Interviewer: Which surface of the target does this binder cover?

Designer: A mostly helical patch, with exposed leucines among polar and charged residues, on the sorbose-specific EIIA component of a Bacillaceae PTS system. All structures and binding changes here are computed, and none is confirmed by measurement.

Interviewer: The target sequence is: MNRAILLVSHGNLASTMKESVELIAGIQKKLFALNMNDQVTLDSFSRELESAVNQLLDRYKEIIILADIKGGTPCNAATLQVLKNSRVQVIAGFHLGLVIESCLSPVSPKELLDNTSRSICYINSTG

The starting 74-residue minibinder is: SRVLTWADMQSLRDVIIQLFFERSEAEDKEAVLAEFLREFERFRDAVDSDAGAREELARLMLDFVDEYIFPPRQ

In silico complex, binder last:
């Protein structure tokens, strides 16, 4: 699969998630992270993200951006990239299972969500 | 490459609306937004079937972003 996965987050969540994924699943060459630190404006982060997206699209046919939370600055910046580039798709909200699935399964973003729909679950709710 | 549907455009519009109220320094935000939303709505019946309409709507949305959310540095 010639697709990049780009994690974007408030703080170091994106880079730390990448490390956790690679601890579990080994090195993922297509997995990238971009952190938004507290000194970065939306404008500045959006330019950094656009640069990263353009660089990745020189090497990959498409990008899925996984943003930490819907409505946050990283997600909103990523959403604007969808308008600029049809090779960019965005999922808002990520957890370990979704990131691993995104790296291993060459399926659509909707299918990624479907395949991990039970990864967050209430264990005591048996039946 | 994924083709954006009318529903997708509405979701992107909602992000633009959020950013507009958070960042714009426009004097009459409600009037500016109302005009944008009127122009946006004109594409309702064309987006799913007409690639030119999708491109035109995307341009409208990006122009709004450039004018009111990320204005040029002066």

Does the binder mutation R23E weaken binding?

Designer: No, it is predicted to strengthen it. Either side chain in helix 1 rests against target L42. Elsewhere, binder P71 gains contact with target D43, while binder R73 loses its salt bridge to that residue. These contacts don't explain the gain. R23E becomes the parent, the best design so far and the basis for the next trial.

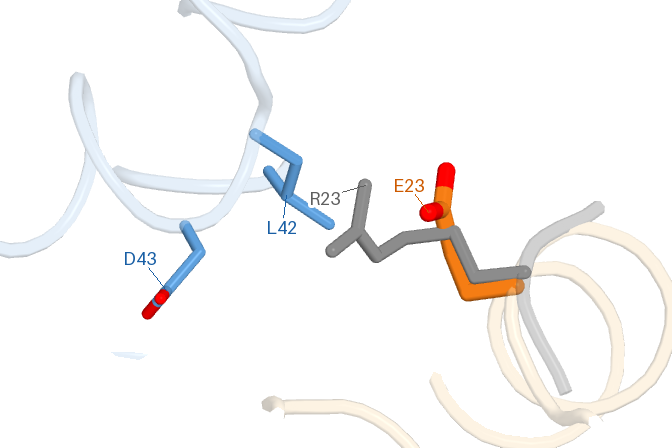
R23E near target L42 and D43, with the old side chain gray, the new one orange and target residues blue. Only one of the repeated predictions is pictured each time, with dashes for its possible hydrogen bonds; only those that persist from model to model count as bonds in the text.

Interviewer: Estimate whether V15R improves, impairs or maintains binding.

Designer: It likely impairs it severely. V15, in helix 1, sits against target N76 and T79, and with arginine the binder cannot be placed reliably. A long, charged side chain probably doesn't fit where the compact valine does. The parent stays.

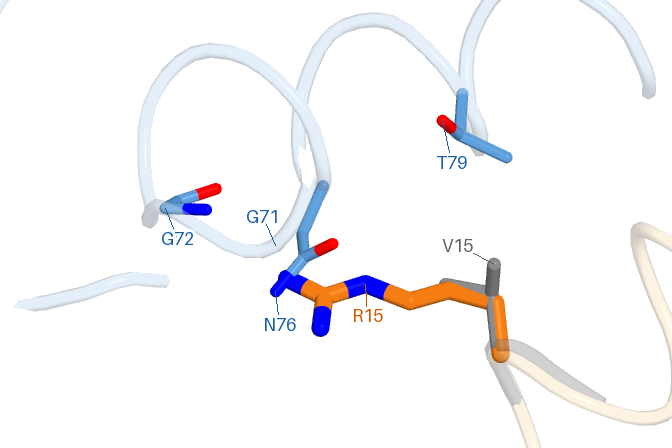
V15R laid onto the parent's pose, with target G71, G72, N76 and T79.

Interviewer: Frankly, is R2Y+F70L bad news for binding?

Designer: No, good news: predicted binding rises, and both loop mutations are kept. Binder position 2 trades a backbone hydrogen bond with target S86 for packing against Q89. Position 70 shifts from target D43 and S46 to L42 and D43. Binder L19 also picks up target L80, while P71 leaves target D43. The added leucine contacts may help, but neither mutation can be credited alone.

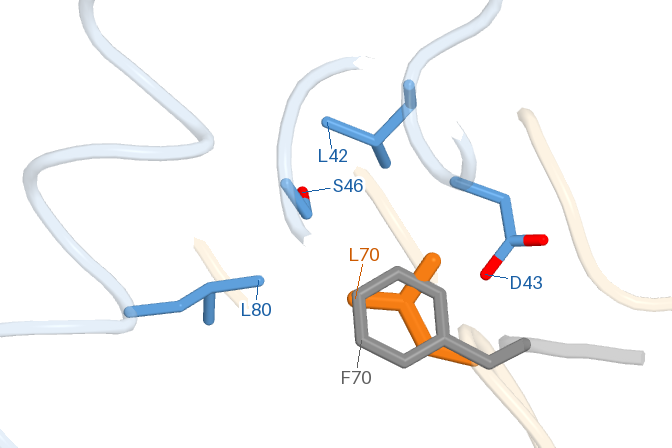
F70L with target L42, D43, S46 and L80.

Interviewer: Does S1Y+L62M weaken binding?

Designer: Yes, the prediction is that it does, so neither is kept. The binder's terminal serine grazes target E62 and S86, whereas tyrosine finds no lasting partner. In helix 3, methionine meets target L83 and K84 just as leucine does. Which mutation causes the loss is unclear.

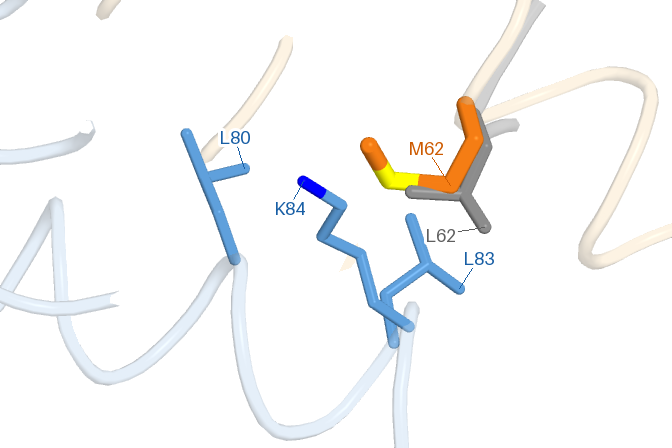
L62M with target L80, L83 and K84.

Interviewer: Would you expect L19D+L70V to improve, impair or maintain binding?

Designer: It likely impairs it greatly, and the parent stands. L19, in helix 1, lies against target L42, N76 and L80, and binder L70 against target L42 and D43. The variant has no dependable bound arrangement. I suspect the cost of burying a charge between leucines, though the shorter valine may contribute.

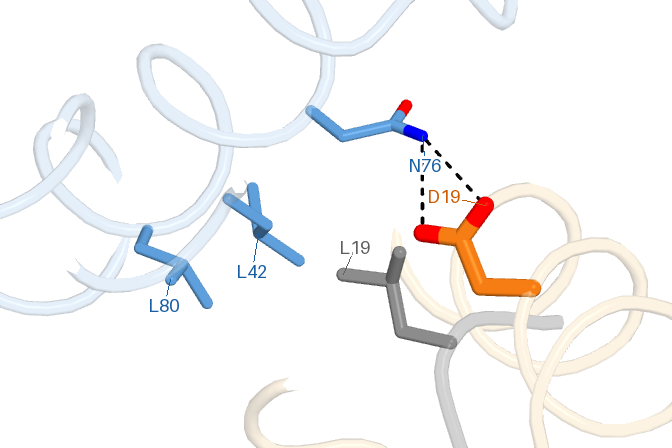
L19D with target L42, N76 and L80.

Interviewer: Is R73N bad news for binding?

Designer: No, it's neutral news in the prediction. Binder R73, in the tail loop, lies close to the like charge of target R47, which asparagine only brushes. Removing that possible repulsion brings no evident benefit, so R73 stays.

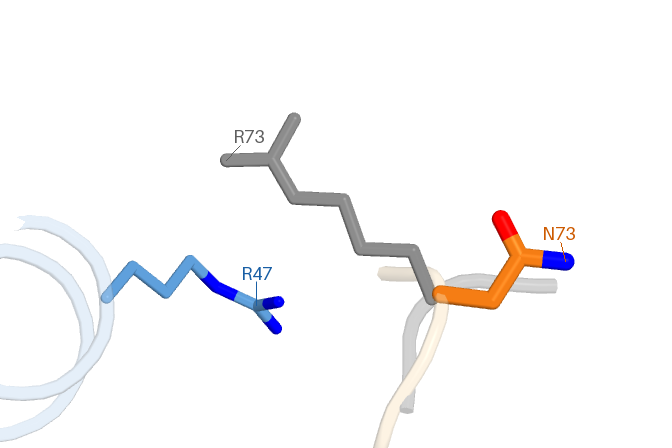
R73N with target R47.

Interviewer: Does E23K+R73W weaken binding?

Designer: Yes, modelled binding falls sharply, and both are dropped. Lysine keeps the contact with target L42, and tryptophan lies against target D43 and R47 in place of the like-charge pairing, so the contacts offer little explanation. Since glutamate also beats arginine at binder position 23, a positive charge there may be unfavorable, but the tryptophan could share the blame.

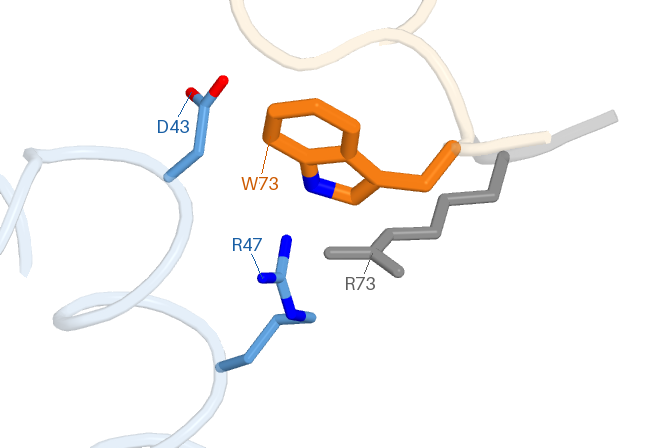
R73W with target D43 and R47.

Interviewer: What's your estimate for A58R: better, worse or unchanged binding?

Designer: Likely better. Alanine in helix 3 hardly reaches target L83, while arginine hydrogen-bonds to its backbone. A long side chain can carry a donor to a carbonyl beyond alanine's reach, which plausibly explains the gain. A58R joins the parent.

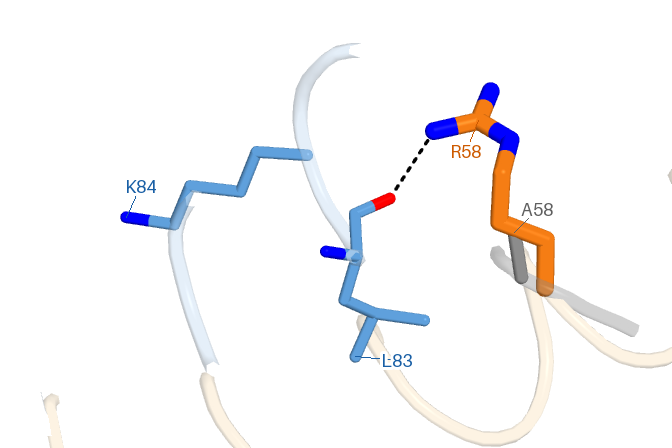
A58R with target L83 and K84.

Interviewer: Plainly, is L19K+R73K bad news?

Designer: Yes, predicted binding suffers badly, so the parent is unchanged. Binder L19 normally nestles against target L42, N76 and L80, with binder R73 alongside target R47, but this variant has no trustworthy placement. R73K preserves charge, so the likelier cause is lysine in the leucine's greasy site, echoing the variant with aspartate there.

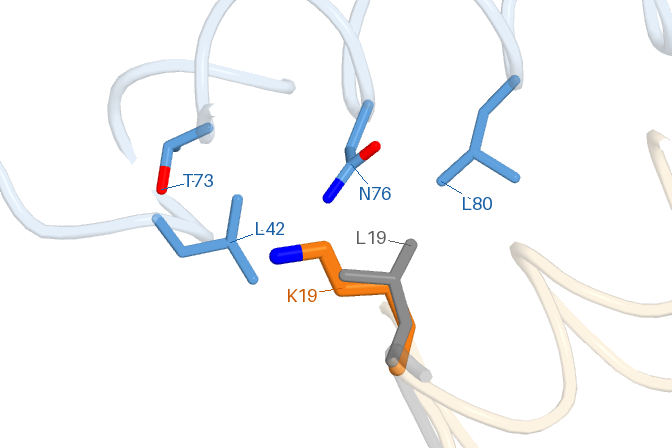
L19K with target L42, T73, N76 and L80.

Interviewer: Does L12I+G52A weaken binding?

Designer: No, it is predicted to strengthen it greatly, and both are carried forward. In helix 1, leucine touches target V82, whereas isoleucine lies against T79 and L83, perhaps a better fit for a side chain that branches near the backbone. Binder position 52 has no lasting target contact either way, though alanine may steady helix 3 better than glycine. Their contributions can't be separated.

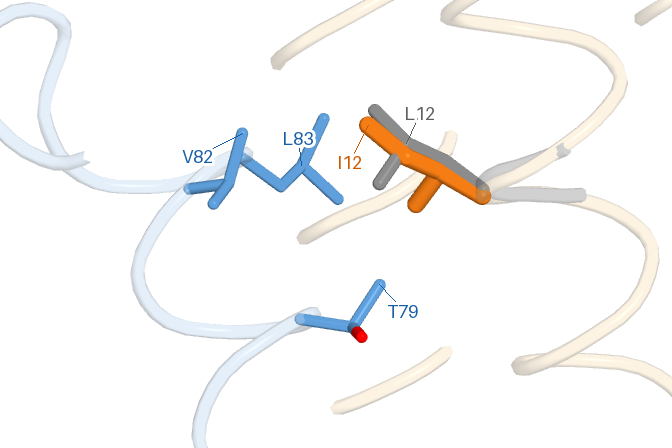
L12I with target T79, V82 and L83.

Interviewer: Estimate whether Q18I+L70V improves, impairs or maintains binding.

Designer: It likely impairs it, and neither is retained. Q18, in helix 1, hydrogen-bonds to the backbone of target G71, which isoleucine's side chain cannot do. Valine at binder position 70 keeps target L42 and D43 but no longer reaches S46. Either change could matter.

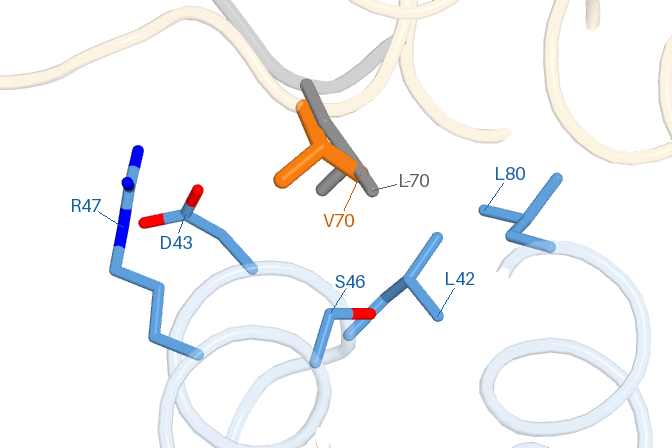
L70V with target L42, D43, S46, R47 and L80.

Interviewer: Is I12T+R73K bad news for binding?

Designer: Yes, computed binding drops steeply, and the parent stays. The contacts look the same: threonine still meets target T79 and L83, and lysine stays against target R47 and keeps the salt bridge to D43 that arginine makes in this parent. My inference is that threonine's hydroxyl suits the target's L83 poorly, though R73K isn't ruled out.

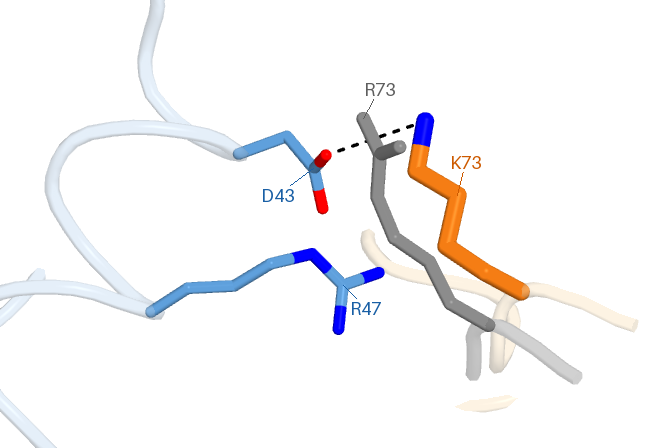
R73K with target D43 and R47.

Interviewer: Does M9Q+I12V weaken binding?

Designer: Yes, by a large predicted margin, so the pair is set aside. M9, in helix 1, skims target L83, and glutamine loses that touch. Valine retains target T79 and L83. Binder S1 even gains a backbone hydrogen bond to target S86, and binder L4 a contact with target V82. The contacts don't account for so large a loss.

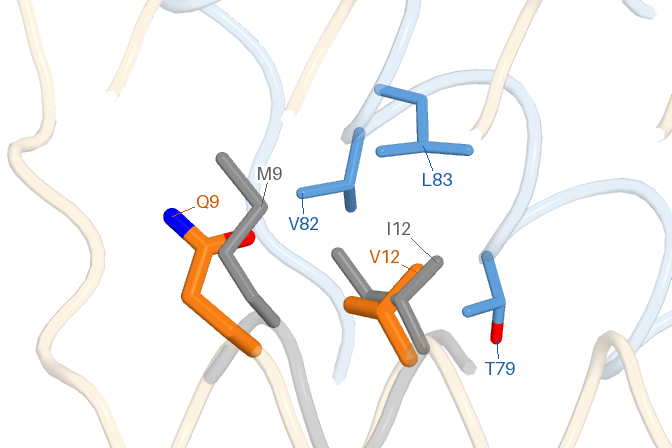
M9Q+I12V with target T79, V82 and L83.

Interviewer: Should V15N improve, impair or maintain binding?

Designer: It likely impairs it heavily. Asparagine stays against target T79 and replaces valine's packing on N76 with a hydrogen bond. Binder L70 gains target L80, but binder Q18 loses its bond to target G71. The new bond probably can't repay the cost of stripping water from an amide. V15 remains.

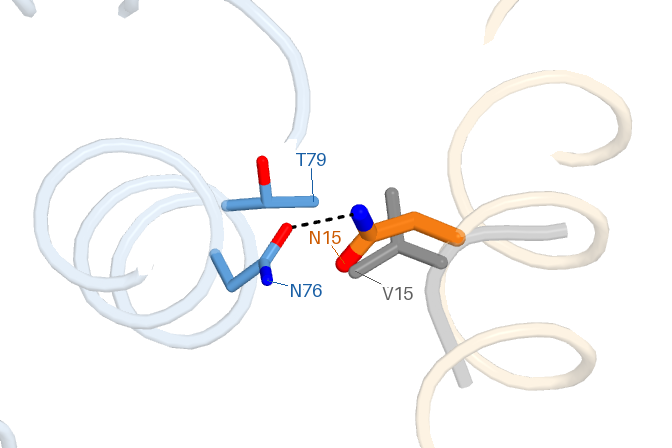
V15N with target N76 and T79.

Interviewer: Honestly, is L19N bad news?

Designer: Yes, binding is expected to suffer, so L19 stays. Asparagine holds on to target L42 but loses N76 and L80. Although close to leucine in size, it is polar, which suggests this site needs a hydrophobic surface and being uncharged is not enough.

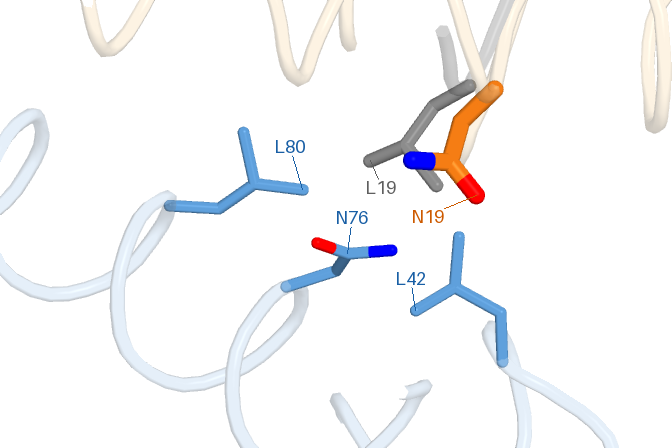
L19N with target L42, N76 and L80.

Interviewer: Does Q18A weaken binding?

Designer: No, predicted binding looks unaffected. Alanine gives up the hydrogen bond to the backbone of target G71 and makes no stable contact instead, so that bond seems dispensable. The loss with Q18I+L70V may therefore come from the valine, or from isoleucine itself. The parent keeps Q18.

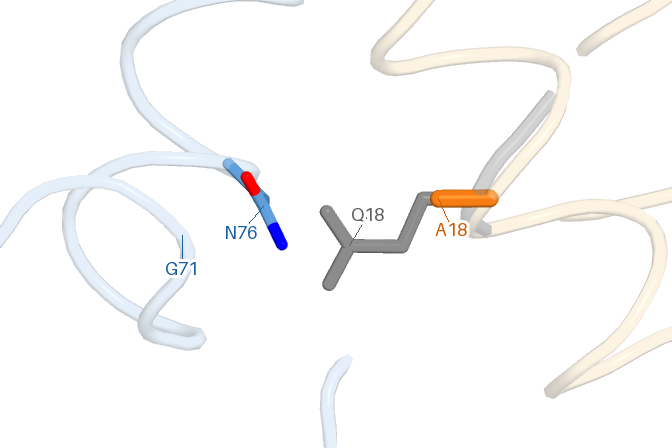
Q18A with target G71 and N76.

Interviewer: What's your estimate for V15T+R58W?

Designer: It likely impairs binding severely, and neither is adopted. Threonine keeps target N76 and T79. Tryptophan preserves the packing and backbone hydrogen bond with target L83 and adds V82, but binder Y2 loses its backbone bond to target S86 and its contact with Q89. Polarity at binder position 15, a disturbed N-terminus or both could be responsible.

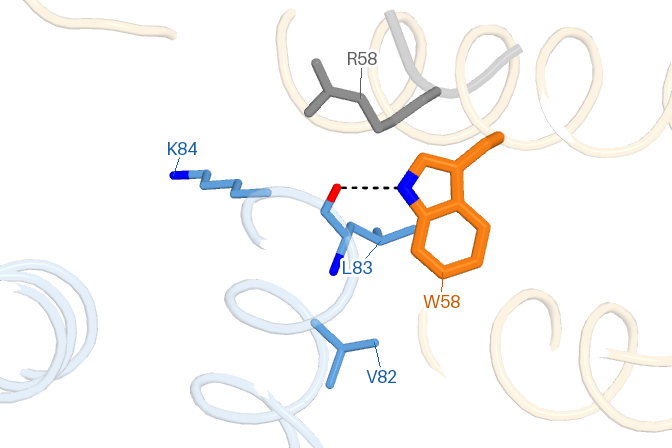
R58W with target V82, L83 and K84.

Interviewer: Is I12V alone bad news for binding?

Designer: No, the prediction is neutral, and I12 stays. Valine covers target T79 and L83 as isoleucine does, and binder Q18 gains a hydrogen bond to target N76. This points to M9Q, alone or in combination, as the trouble in M9Q+I12V. Valine is also shaped like threonine, which supports suspecting the hydroxyl in I12T+R73K.

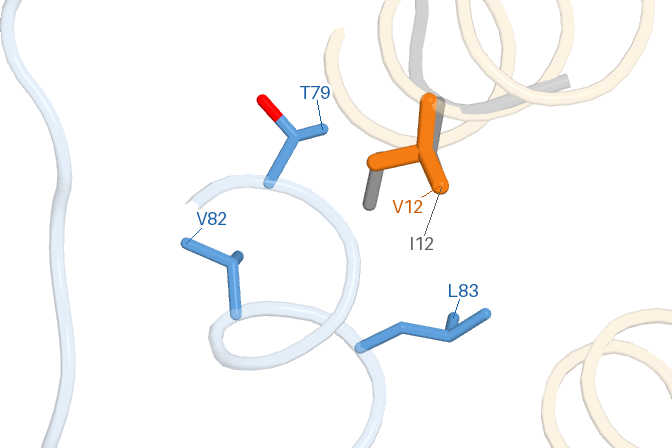
I12V with target T79, V82 and L83.

Interviewer: Does D28N weaken binding?

Designer: No, modelled binding is about the same. This binder loop position has no persistent target contact as either residue, so its charge probably matters little to the interface. The parent is unchanged.

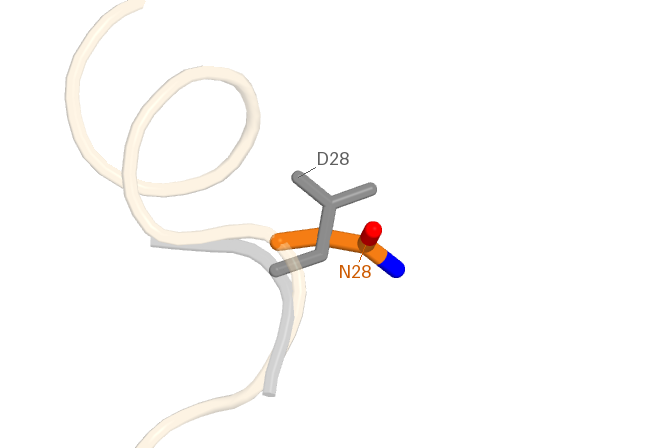
D28N, with no target residue close enough to be drawn.

Interviewer: Which design is best overall?

Designer: The one carrying R2Y+L12I+R23E+G52A+A58R+F70L. It is predicted to bind far better than the start, with a confidently modelled interface.

Its sequence is: SYVLTWADMQSIRDVIIQLFFEESEAEDKEAVLAEFLREFERFRDAVDSDAAAREELRRLMLDFVDEYILPPRQ

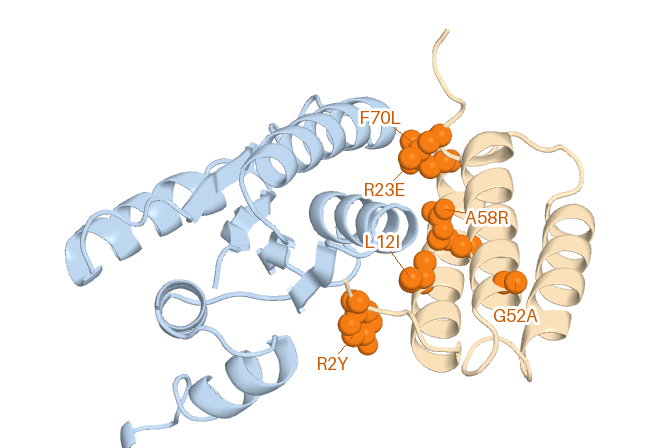
The final complex, with the target pale blue, the binder pale orange and side chains that differ from the start as orange spheres.

Interviewer: What does this target want from a binder?

Designer: The predictions favor a nonpolar stripe along helix 1: isoleucine or valine at 12 against target T79 and L83, valine at 15 against target N76 and T79, and leucine at 19 against target L42, N76 and L80. Methionine at binder position 9 seems worth keeping despite its light contact.

In helix 3, they favor arginine at 58, reaching the backbone of target L83. Binder M61, L62 and V65 cover the target's L80, L83 and K84, though their individual importance is untested. Glutamate is preferred to arginine at binder position 23, while Y2, L70 and A52 have support only as parts of pairs. The binder's Q18, D28 and R73 each tolerate a substitution.

The main thing to avoid is polarity or charge at binder positions 12, 15 and 19. Every variant that puts it there is predicted to bind worse, even when it gains a hydrogen bond.